Nanobody recognition of muconolactone Delta-isomerase

The surface this nanobody covers on muconolactone Delta-isomerase, an enzyme from Actinomycetes, consists of two helices, a short stretch of strand and their adjoining loops. Alanine, leucine and proline form nonpolar patches there, bordered by charged side chains. All structures and outcomes described here come from computation, and none from experiment.

Target sequence: MEFLVHIEVNWPPDGDPDERRRLAEAEMARGKELAQAGLMKRLWRIPGRWANWGLWEAPDATALHDAVASLPLWPWMTVEVHPVAVHPNDPPGYMS

Starting nanobody: QVQLQESGGGLVQAGESLRLSCAASGGISDLFYMGWFRQAPGKEREFVASIFLRNGATYAMDFVKGRFTISRDNSKNTLYLQMNSLKPEDTAVYYCAALGKYPPPKPGEPSLYWGQGTQVTVSS

Structure prediction before any mutation:
């Protein structure tokens, strides 16, 4: 199944900047692992926000939740999950 | 550390079957995902199939739909890929992969583990 996932990171303004940096580096590393494992297929920055849209692939909602919740910044994330289905008008070759 | 060792590859004729195995050892209790990938000569490594260890949910790519089945023997910590109706296009090195939970048991260690690969060759 494919899911469109919206993630926004809600880091407190008075948070420790060294902790923010450490977590951001860990987040980047974990994101690469999830992509290499085939769980995260695409990721787009939302301009002007610490937020993204992602195209994720998992067999069910439990597997998707566990994958997203394994991200280091999970405690600071607001997450929306939108399951998507096959559409007969989906253009060929976009993901190739 | 998790260590993965694939076996069961070989040379077969088109239409035949093979069963690949991946033995996992080390910090296995920290794994949440296992899967199979393949890499044909001159191509990028591509995802084939996966299993989630918490609930046993499986997923496989459309190009192997109905032909390949992923499974796991929990008592032996062994991942399998049953490959039926093999085609020459299935010729590749097949890799076992495992993904650990976050945070990793040791700081700075990767949580994505790869086996060494096993060659599958399908002749026409």
């Amino acid at each position: 199944m494919e899911f469109l996932v919206h993630i926004e990171v809600n880091w407190p303004p008075d948070g420790d900047p060294d902790e923010r940096r450490r977590l951001a580096e860990a987040e980047m590393a974990r994101g690469k692992e999830l992509a290499q494992a085939g769980l995260m297929k695409r990721l787009w920055r939302i301009p002007g926000r610490w937020a993204n849209w992602g195209l994720w692939e998992a067999p069910d909602a439990t597997a998707l939740h566990d994958a997203v919740a394994s991200l280091p910044l999970w405690p600071w994330m607001t997450v929306e999950v939108h399951p998507v289905a096959v559409h007969p008008n989906d253009p060929p070759g976009y993901m190739s | 550390q998790v260590q993965l060792q694939e076996s069961g590859g070989g040379l077969v004729q088109a239409g035949e079957s093979l069963r690949l195995s991946c033995a996992a050892s080390g910090g296995i209790s920290d794994l949440f995902y296992m899967g199979w990938f393949r890499q044909a000569p001159g191509k990028e490594r591509e995802f084939v199939a996966s299993i989630f260890l918490r609930n046993g949910a499986t997923y496989a790519m459309d190009f192997v739909k109905g032909r390949f089945t992923i499974s796991r023997d929990n008592s032996k910590n062994t991942l399998y890929l049953q490959m039926n109706s093999l085609k020459p296009e299935d010729t590749a090195v097949y890799y076992c992969a495992a993904l650990g939970k976050y945070p990793p048991p040791k700081p700075g260690e990767p949580s994505l583990y790869w086996g060494q690969g096993t060659q599958v060759t399908v002749s026409s």

Residues are numbered sequentially along each chain, without an antibody numbering scheme. Every substitution is in the binder, and each round is compared with the current lead, initially the starting nanobody.

Round 1. Lys101Glu, Pro110His and Ser111Thr alter the CDR3 loop. Lys101 grazes target Arg30 and Pro110 grazes target Glu33, with which Ser111 makes a backbone hydrogen bond. The combination is predicted to be damaging. No reliable binding pose emerges, so the charge reversal cannot be separated from the other changes.

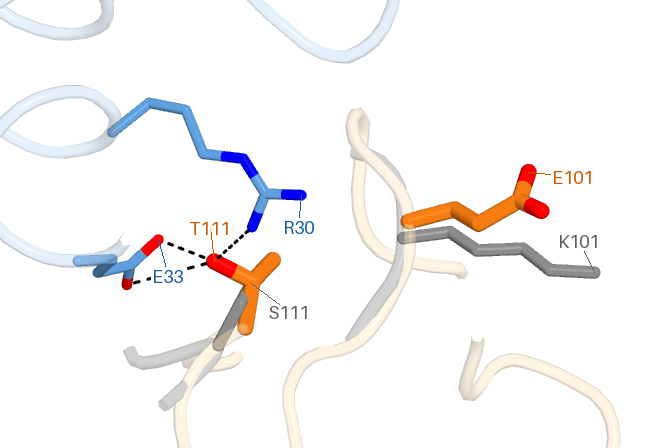
Ser111Thr and Lys101Glu near target Arg30 and Glu33, with old side chains in gray, new ones in orange and target residues in blue. In every panel, a dashed line is a polar contact in that particular model; some don't hold up in repeat predictions, and the text doesn't count them.

Round 2. Asn55Pro replaces a CDR2 residue hydrogen-bonded to target Asp60, and Gly100Asp a CDR3 residue whose backbone bonds to target Arg30. The pair is predicted to be damaging, and the binder's placement becomes uncertain. Proline cannot donate a hydrogen bond, which may contribute.

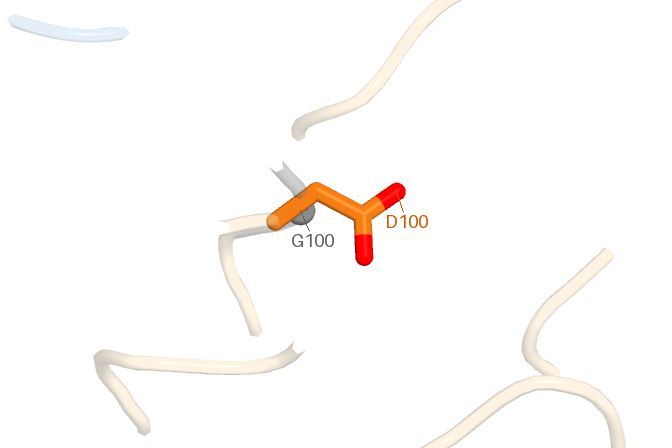
Gly100Asp, with no target residue close enough to draw.

Round 3. Tyr59Pro and Tyr102Ser remove two aromatic rings. In CDR2, Tyr59 hydrogen-bonds to target Glu57 and lies against it and target Pro59; in CDR3, Tyr102 rests on target Pro72. This variant is predicted to be damaging and has no dependable pose. Proline may distort the binder's strand, while serine offers little packing surface.

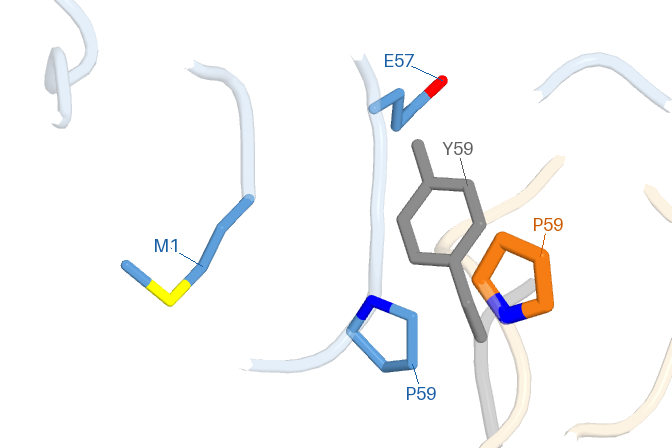
Tyr59Pro with target Met1, Glu57 and Pro59.

Round 4. Phe32Tyr and Tyr33Gln in CDR1 accompany Gly100Leu. Phe32 rests on target Ala67, Tyr33 bonds to the backbone of target Ala37 while covering it and Leu39, and Gly100 has its backbone bond to target Arg30. Together they are predicted to be advantageous, and the variant becomes the current lead. Tyr32 now meets target Leu39 and bonds to the backbone of Ala63, plausibly through its added hydroxyl. Gln33 keeps only the hydrogen bond, and Leu100 preserves the backbone link. Binder Arg54 moves its salt bridge from target Asp66 to Asp60, and binder Lys101 gains a backbone bond to target Arg30 as Leu99 loosens from it. No single substitution can take the credit.

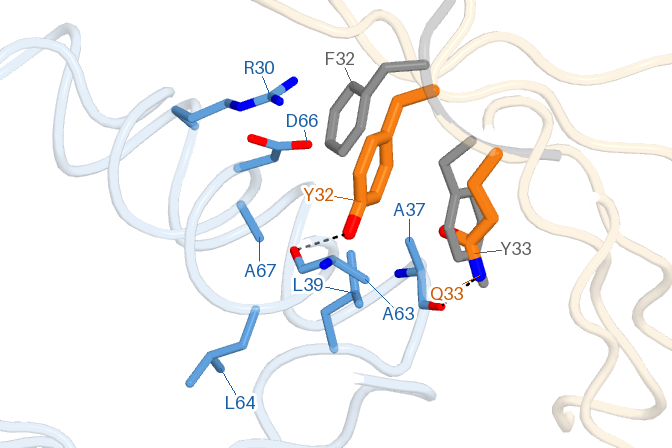
Phe32Tyr and Tyr33Gln among target Arg30, Ala37, Leu39, Ala63, Asp66 and Ala67.

Round 5. Asn55Phe replaces the partner of target Asp60, and Tyr102Ile a ring now lying against target Ser70. The result is predicted to be severely damaging. The complex cannot be modelled with confidence, though phenylalanine, like proline earlier, has no polar group to offer the aspartate.

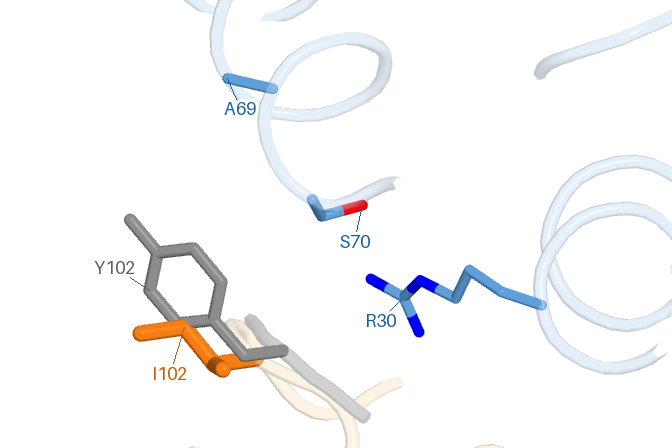
Tyr102Ile with target Arg30, Ala69 and Ser70.

Round 6. Ile28Thr in CDR1 and Pro104Gly in CDR3 change residues that make no lasting contact with the target. These substitutions are predicted to be advantageous and pass into the current lead. Neither new residue engages the target steadily, so contacts do not explain the gain. Altered loop flexibility is one possibility.

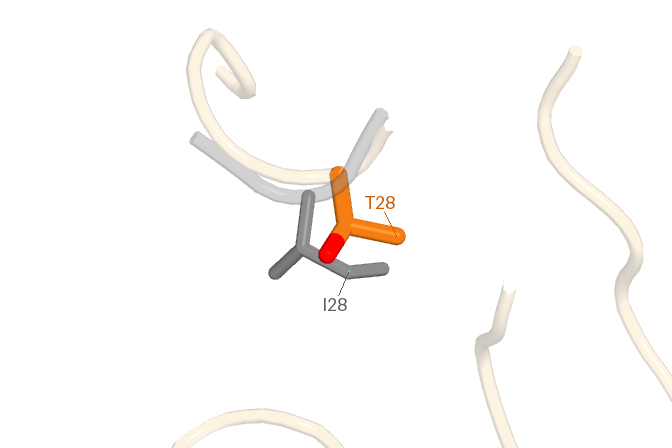
Ile28Thr, with no target residue within drawing range.

Round 7. Phe52Trp enlarges a CDR2 ring seated on target Leu39, Pro59 and Ala63. Ser111Asn replaces a serine now hydrogen-bonded to both target Arg30 and Glu33. The pairing is predicted to be severely damaging, leaving no trustworthy pose. Either site may be too tight for a larger side chain.

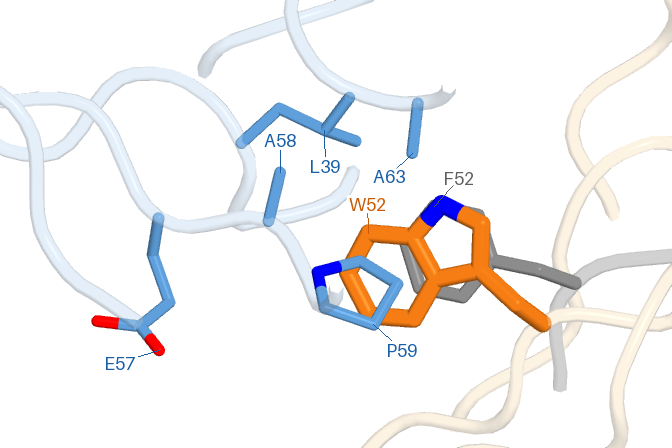
Phe52Trp with target Leu39, Glu57, Ala58, Pro59 and Ala63.

Round 8. Phe52Tyr, Tyr102Trp and Leu112Tyr all add bulk. Phe52 occupies its nonpolar patch, Tyr102 touches target Ser70, and Leu112 in CDR3 lies along target Glu33 and Gln36, with a backbone bond to the former. The set is predicted to be severely damaging. Docking is again unresolved, and crowding is a plausible but unconfirmed cause.

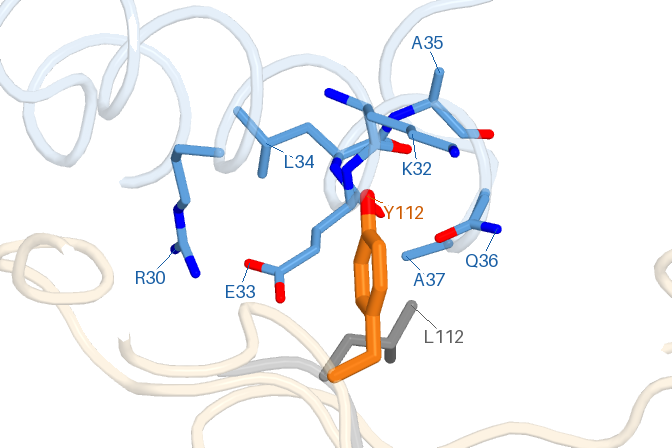
Leu112Tyr, laid onto the earlier design's pose, beside target Arg30, Glu33, Gln36 and Ala37.

Round 9. Gln33Tyr restores the original residue where glutamine bonds to the backbone of target Ala37. Tyr59Val shrinks a side chain that now rests only on target Glu57. The two are predicted to be advantageous, and both join the current lead. Tyr33 keeps the bond and again covers target Ala37, while Val59 reaches both target Glu57 and Pro59. Closer nonpolar packing at either site could account for the improvement.

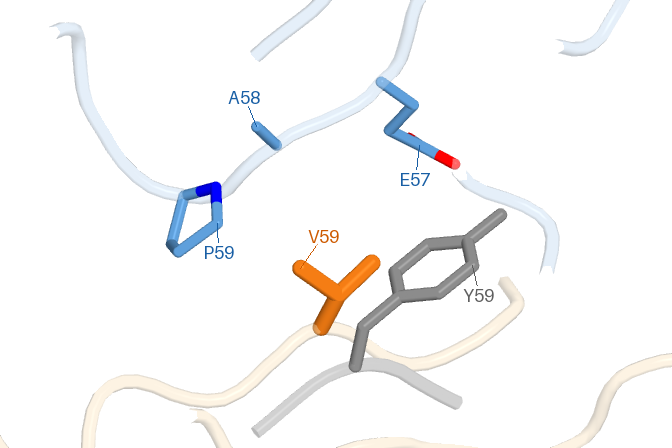
Tyr59Val with target Glu57, Ala58 and Pro59.

Round 10. Arg54Glu in CDR2 comes with Leu99Ala and Leu100Ser in CDR3. Arg54 forms the salt bridge to target Asp60 and leans on Thr62, Leu99 skims the target from Arg30 to Leu39, and Leu100 bonds through its backbone to target Arg30. This trio is predicted to be severely damaging, and no pose is convincing. Glutamate would probably repel target Asp60 and Asp66, although losing two leucines may also matter.

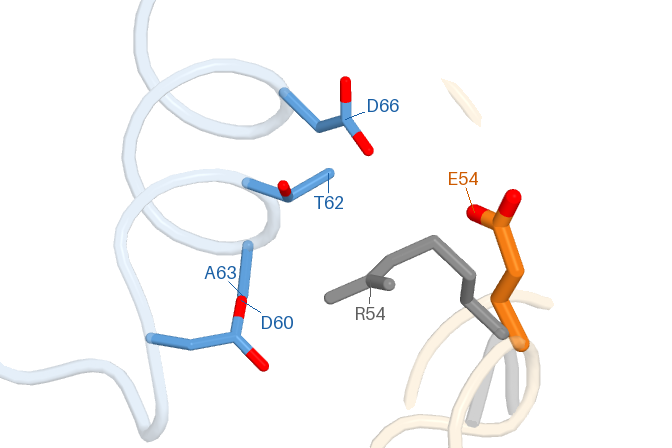
Arg54Glu, laid onto the earlier design's pose, with target Asp60, Thr62, Ala63 and Asp66.

Round 11. Tyr32Val removes the ring bonded to the backbone of target Ala63, and Leu99Ile reshapes a side chain with only glancing contacts. The change is predicted to be severely damaging. Val32 has no steady partner, and Ile99 presses on target Arg30 and Glu33. Binder Ser111 loses its side-chain bonds to those two residues, and Lys101 leaves target Asp66. The new packing apparently does not repay the lost hydrogen bonds.

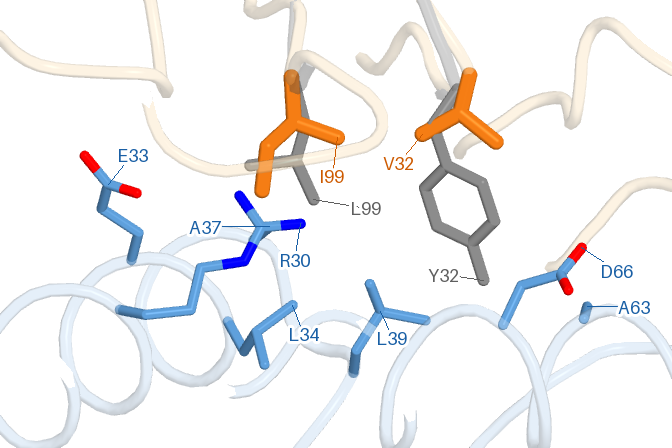
Leu99Ile and Tyr32Val among target Arg30, Glu33, Leu34, Ala37, Leu39, Ala63 and Asp66.

Round 12. Thr58Trp alters a CDR2 residue that brushes target Pro59, and Leu112Met the one lying along target Glu33 and Gln36. Their joint effect is predicted to be damaging. Trp58 remains peripheral, while Met112 keeps the leucine's interactions and adds target Ala37. The contacts leave this loss unexplained.

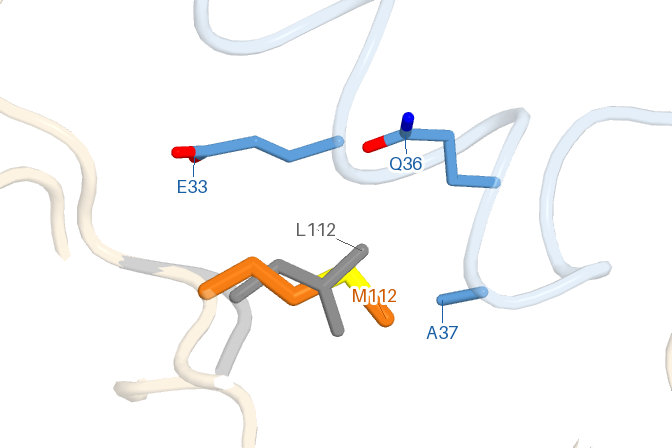
Leu112Met with target Glu33, Gln36 and Ala37.

Round 13. Val59Ser, Lys101Met and Leu112Val span the interface. Val59 covers target Glu57 and Pro59, Lys101 has a backbone bond to target Arg30 and touches Asp66, and Leu112 holds target Glu33 and Gln36. Combining them is predicted to be severely damaging. The binder adopts a different pose, with Ser59 on target Ala29 and Arg30, Met101 faintly touching target Trp74, and Val112 on target Glu19 and Leu23. Weakening several anchors at once probably undermines the original fit.

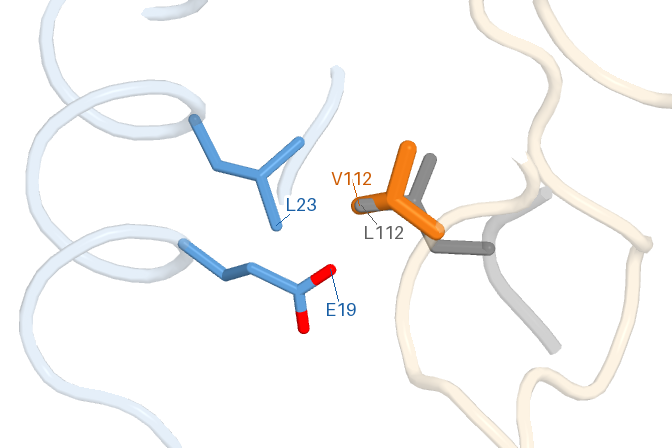
Leu112Val with target Glu19 and Leu23, the old binder laid onto the variant's pose.

Round 14. Tyr33Val replaces the ring that covers and bonds to target Ala37, and Pro103Phe a CDR3 residue resting on target Arg30. The exchange is predicted to be damaging. Phe103 spreads over target Ala26, Ala29, Arg30, Glu33 and Pro72. Binder Tyr32 gains packing, and Lys101 forms a salt bridge with target Asp66. However, Val33 merely grazes target Leu39, binder Tyr102 leaves target Ser70, and Ser111 loses its side-chain bonds. Broader contact again seems a poor trade for specific hydrogen bonds.

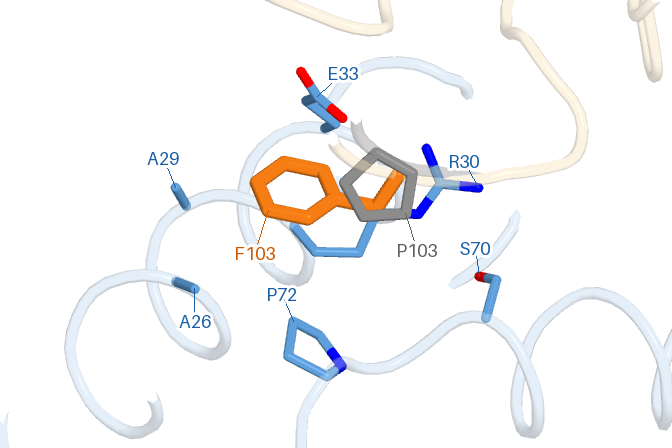
Pro103Phe among target Ala26, Ala29, Arg30, Glu33, Ser70 and Pro72.

Round 15. Lys101Phe and Tyr102Glu change neighbors that contact target Arg30 and Asp66, and target Ser70, respectively. This double substitution is predicted to be severely damaging. Phe101 retains the lysine's contacts, but Glu102 only brushes target Arg30, and binder Arg54 abandons target Asp60 and Thr62 for Asp66. The missing ring at 102 may be responsible, as may a more negative loop facing an acidic surface.

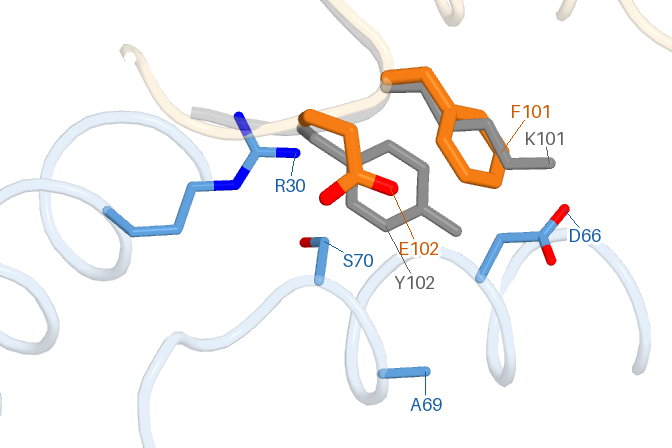
Lys101Phe and Tyr102Glu with target Arg30, Asp66, Ala69 and Ser70.

Round 16. Ala57Tyr enlarges a CDR2 residue resting on target Pro59, and Lys101Asn shortens the one linking target Arg30 and Asp66. The outcome is predicted to be severely damaging. Tyr57 stays on the target proline, but Asn101 makes no persistent contact. Binder Tyr102 slips off target Ser70 as Pro103 meets target Pro72, suggesting that a shift in CDR3 underlies the loss.

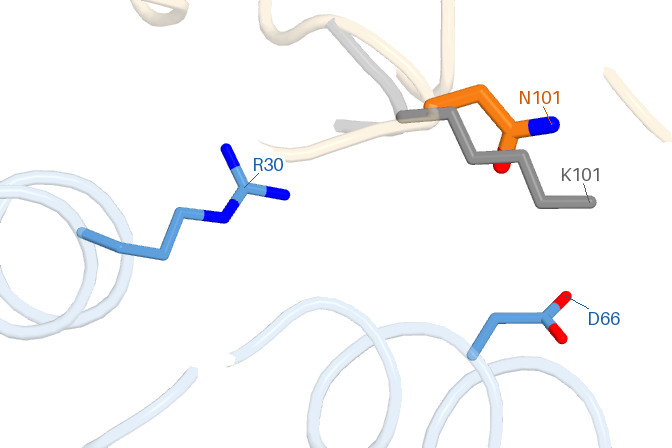
Lys101Asn with target Arg30 and Asp66.

The best design is the lead from round 9, which carries Ile28Thr, Phe32Tyr, Tyr59Val, Gly100Leu and Pro104Gly. It is predicted to be far better than the starting nanobody, and its interface is modelled with confidence.

Final nanobody: QVQLQESGGGLVQAGESLRLSCAASGGTSDLYYMGWFRQAPGKEREFVASIFLRNGATVAMDFVKGRFTISRDNSKNTLYLQMNSLKPEDTAVYYCAALLKYPGPKPGEPSLYWGQGTQVTVSS

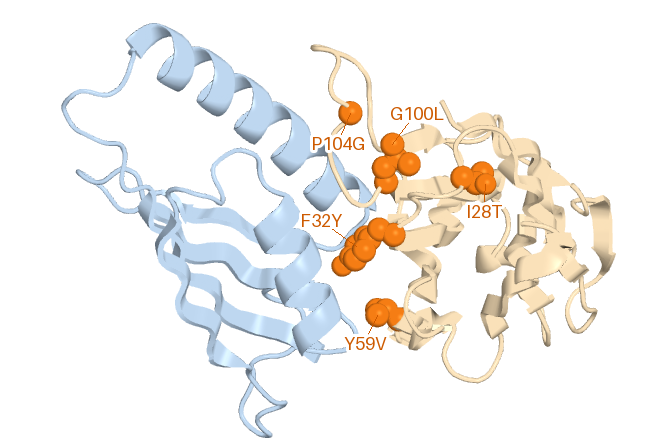
The whole final complex, with the target in pale blue, the binder in pale orange and side chains that differ from the start as orange spheres.

On this target, the predictions favor nonpolar packing secured by hydrogen bonds. Tyrosines at binder positions 32 and 33 reach the backbone of target Ala63 and Ala37, while framework Phe37 covers target Gln36 and Ala37. Binder Phe52, with compact Ala57 and Val59, fits the patch around target Pro59. Target Asp60 suits a positive charge at binder position 54 and a hydrogen-bond donor at 55. In CDR3, the backbones of Leu100, Lys101 and Leu112 and a small hydroxyl side chain at 111 hold target Arg30 and Glu33, while Tyr102 rests on target Ser70.

The predictions disfavor added acidic residues, larger rings at binder position 52, valine at 32 or 33, replacement of Lys101 or Tyr102, and extra packing that costs existing hydrogen bonds. Because every round combines substitutions, each of these preferences remains an inference.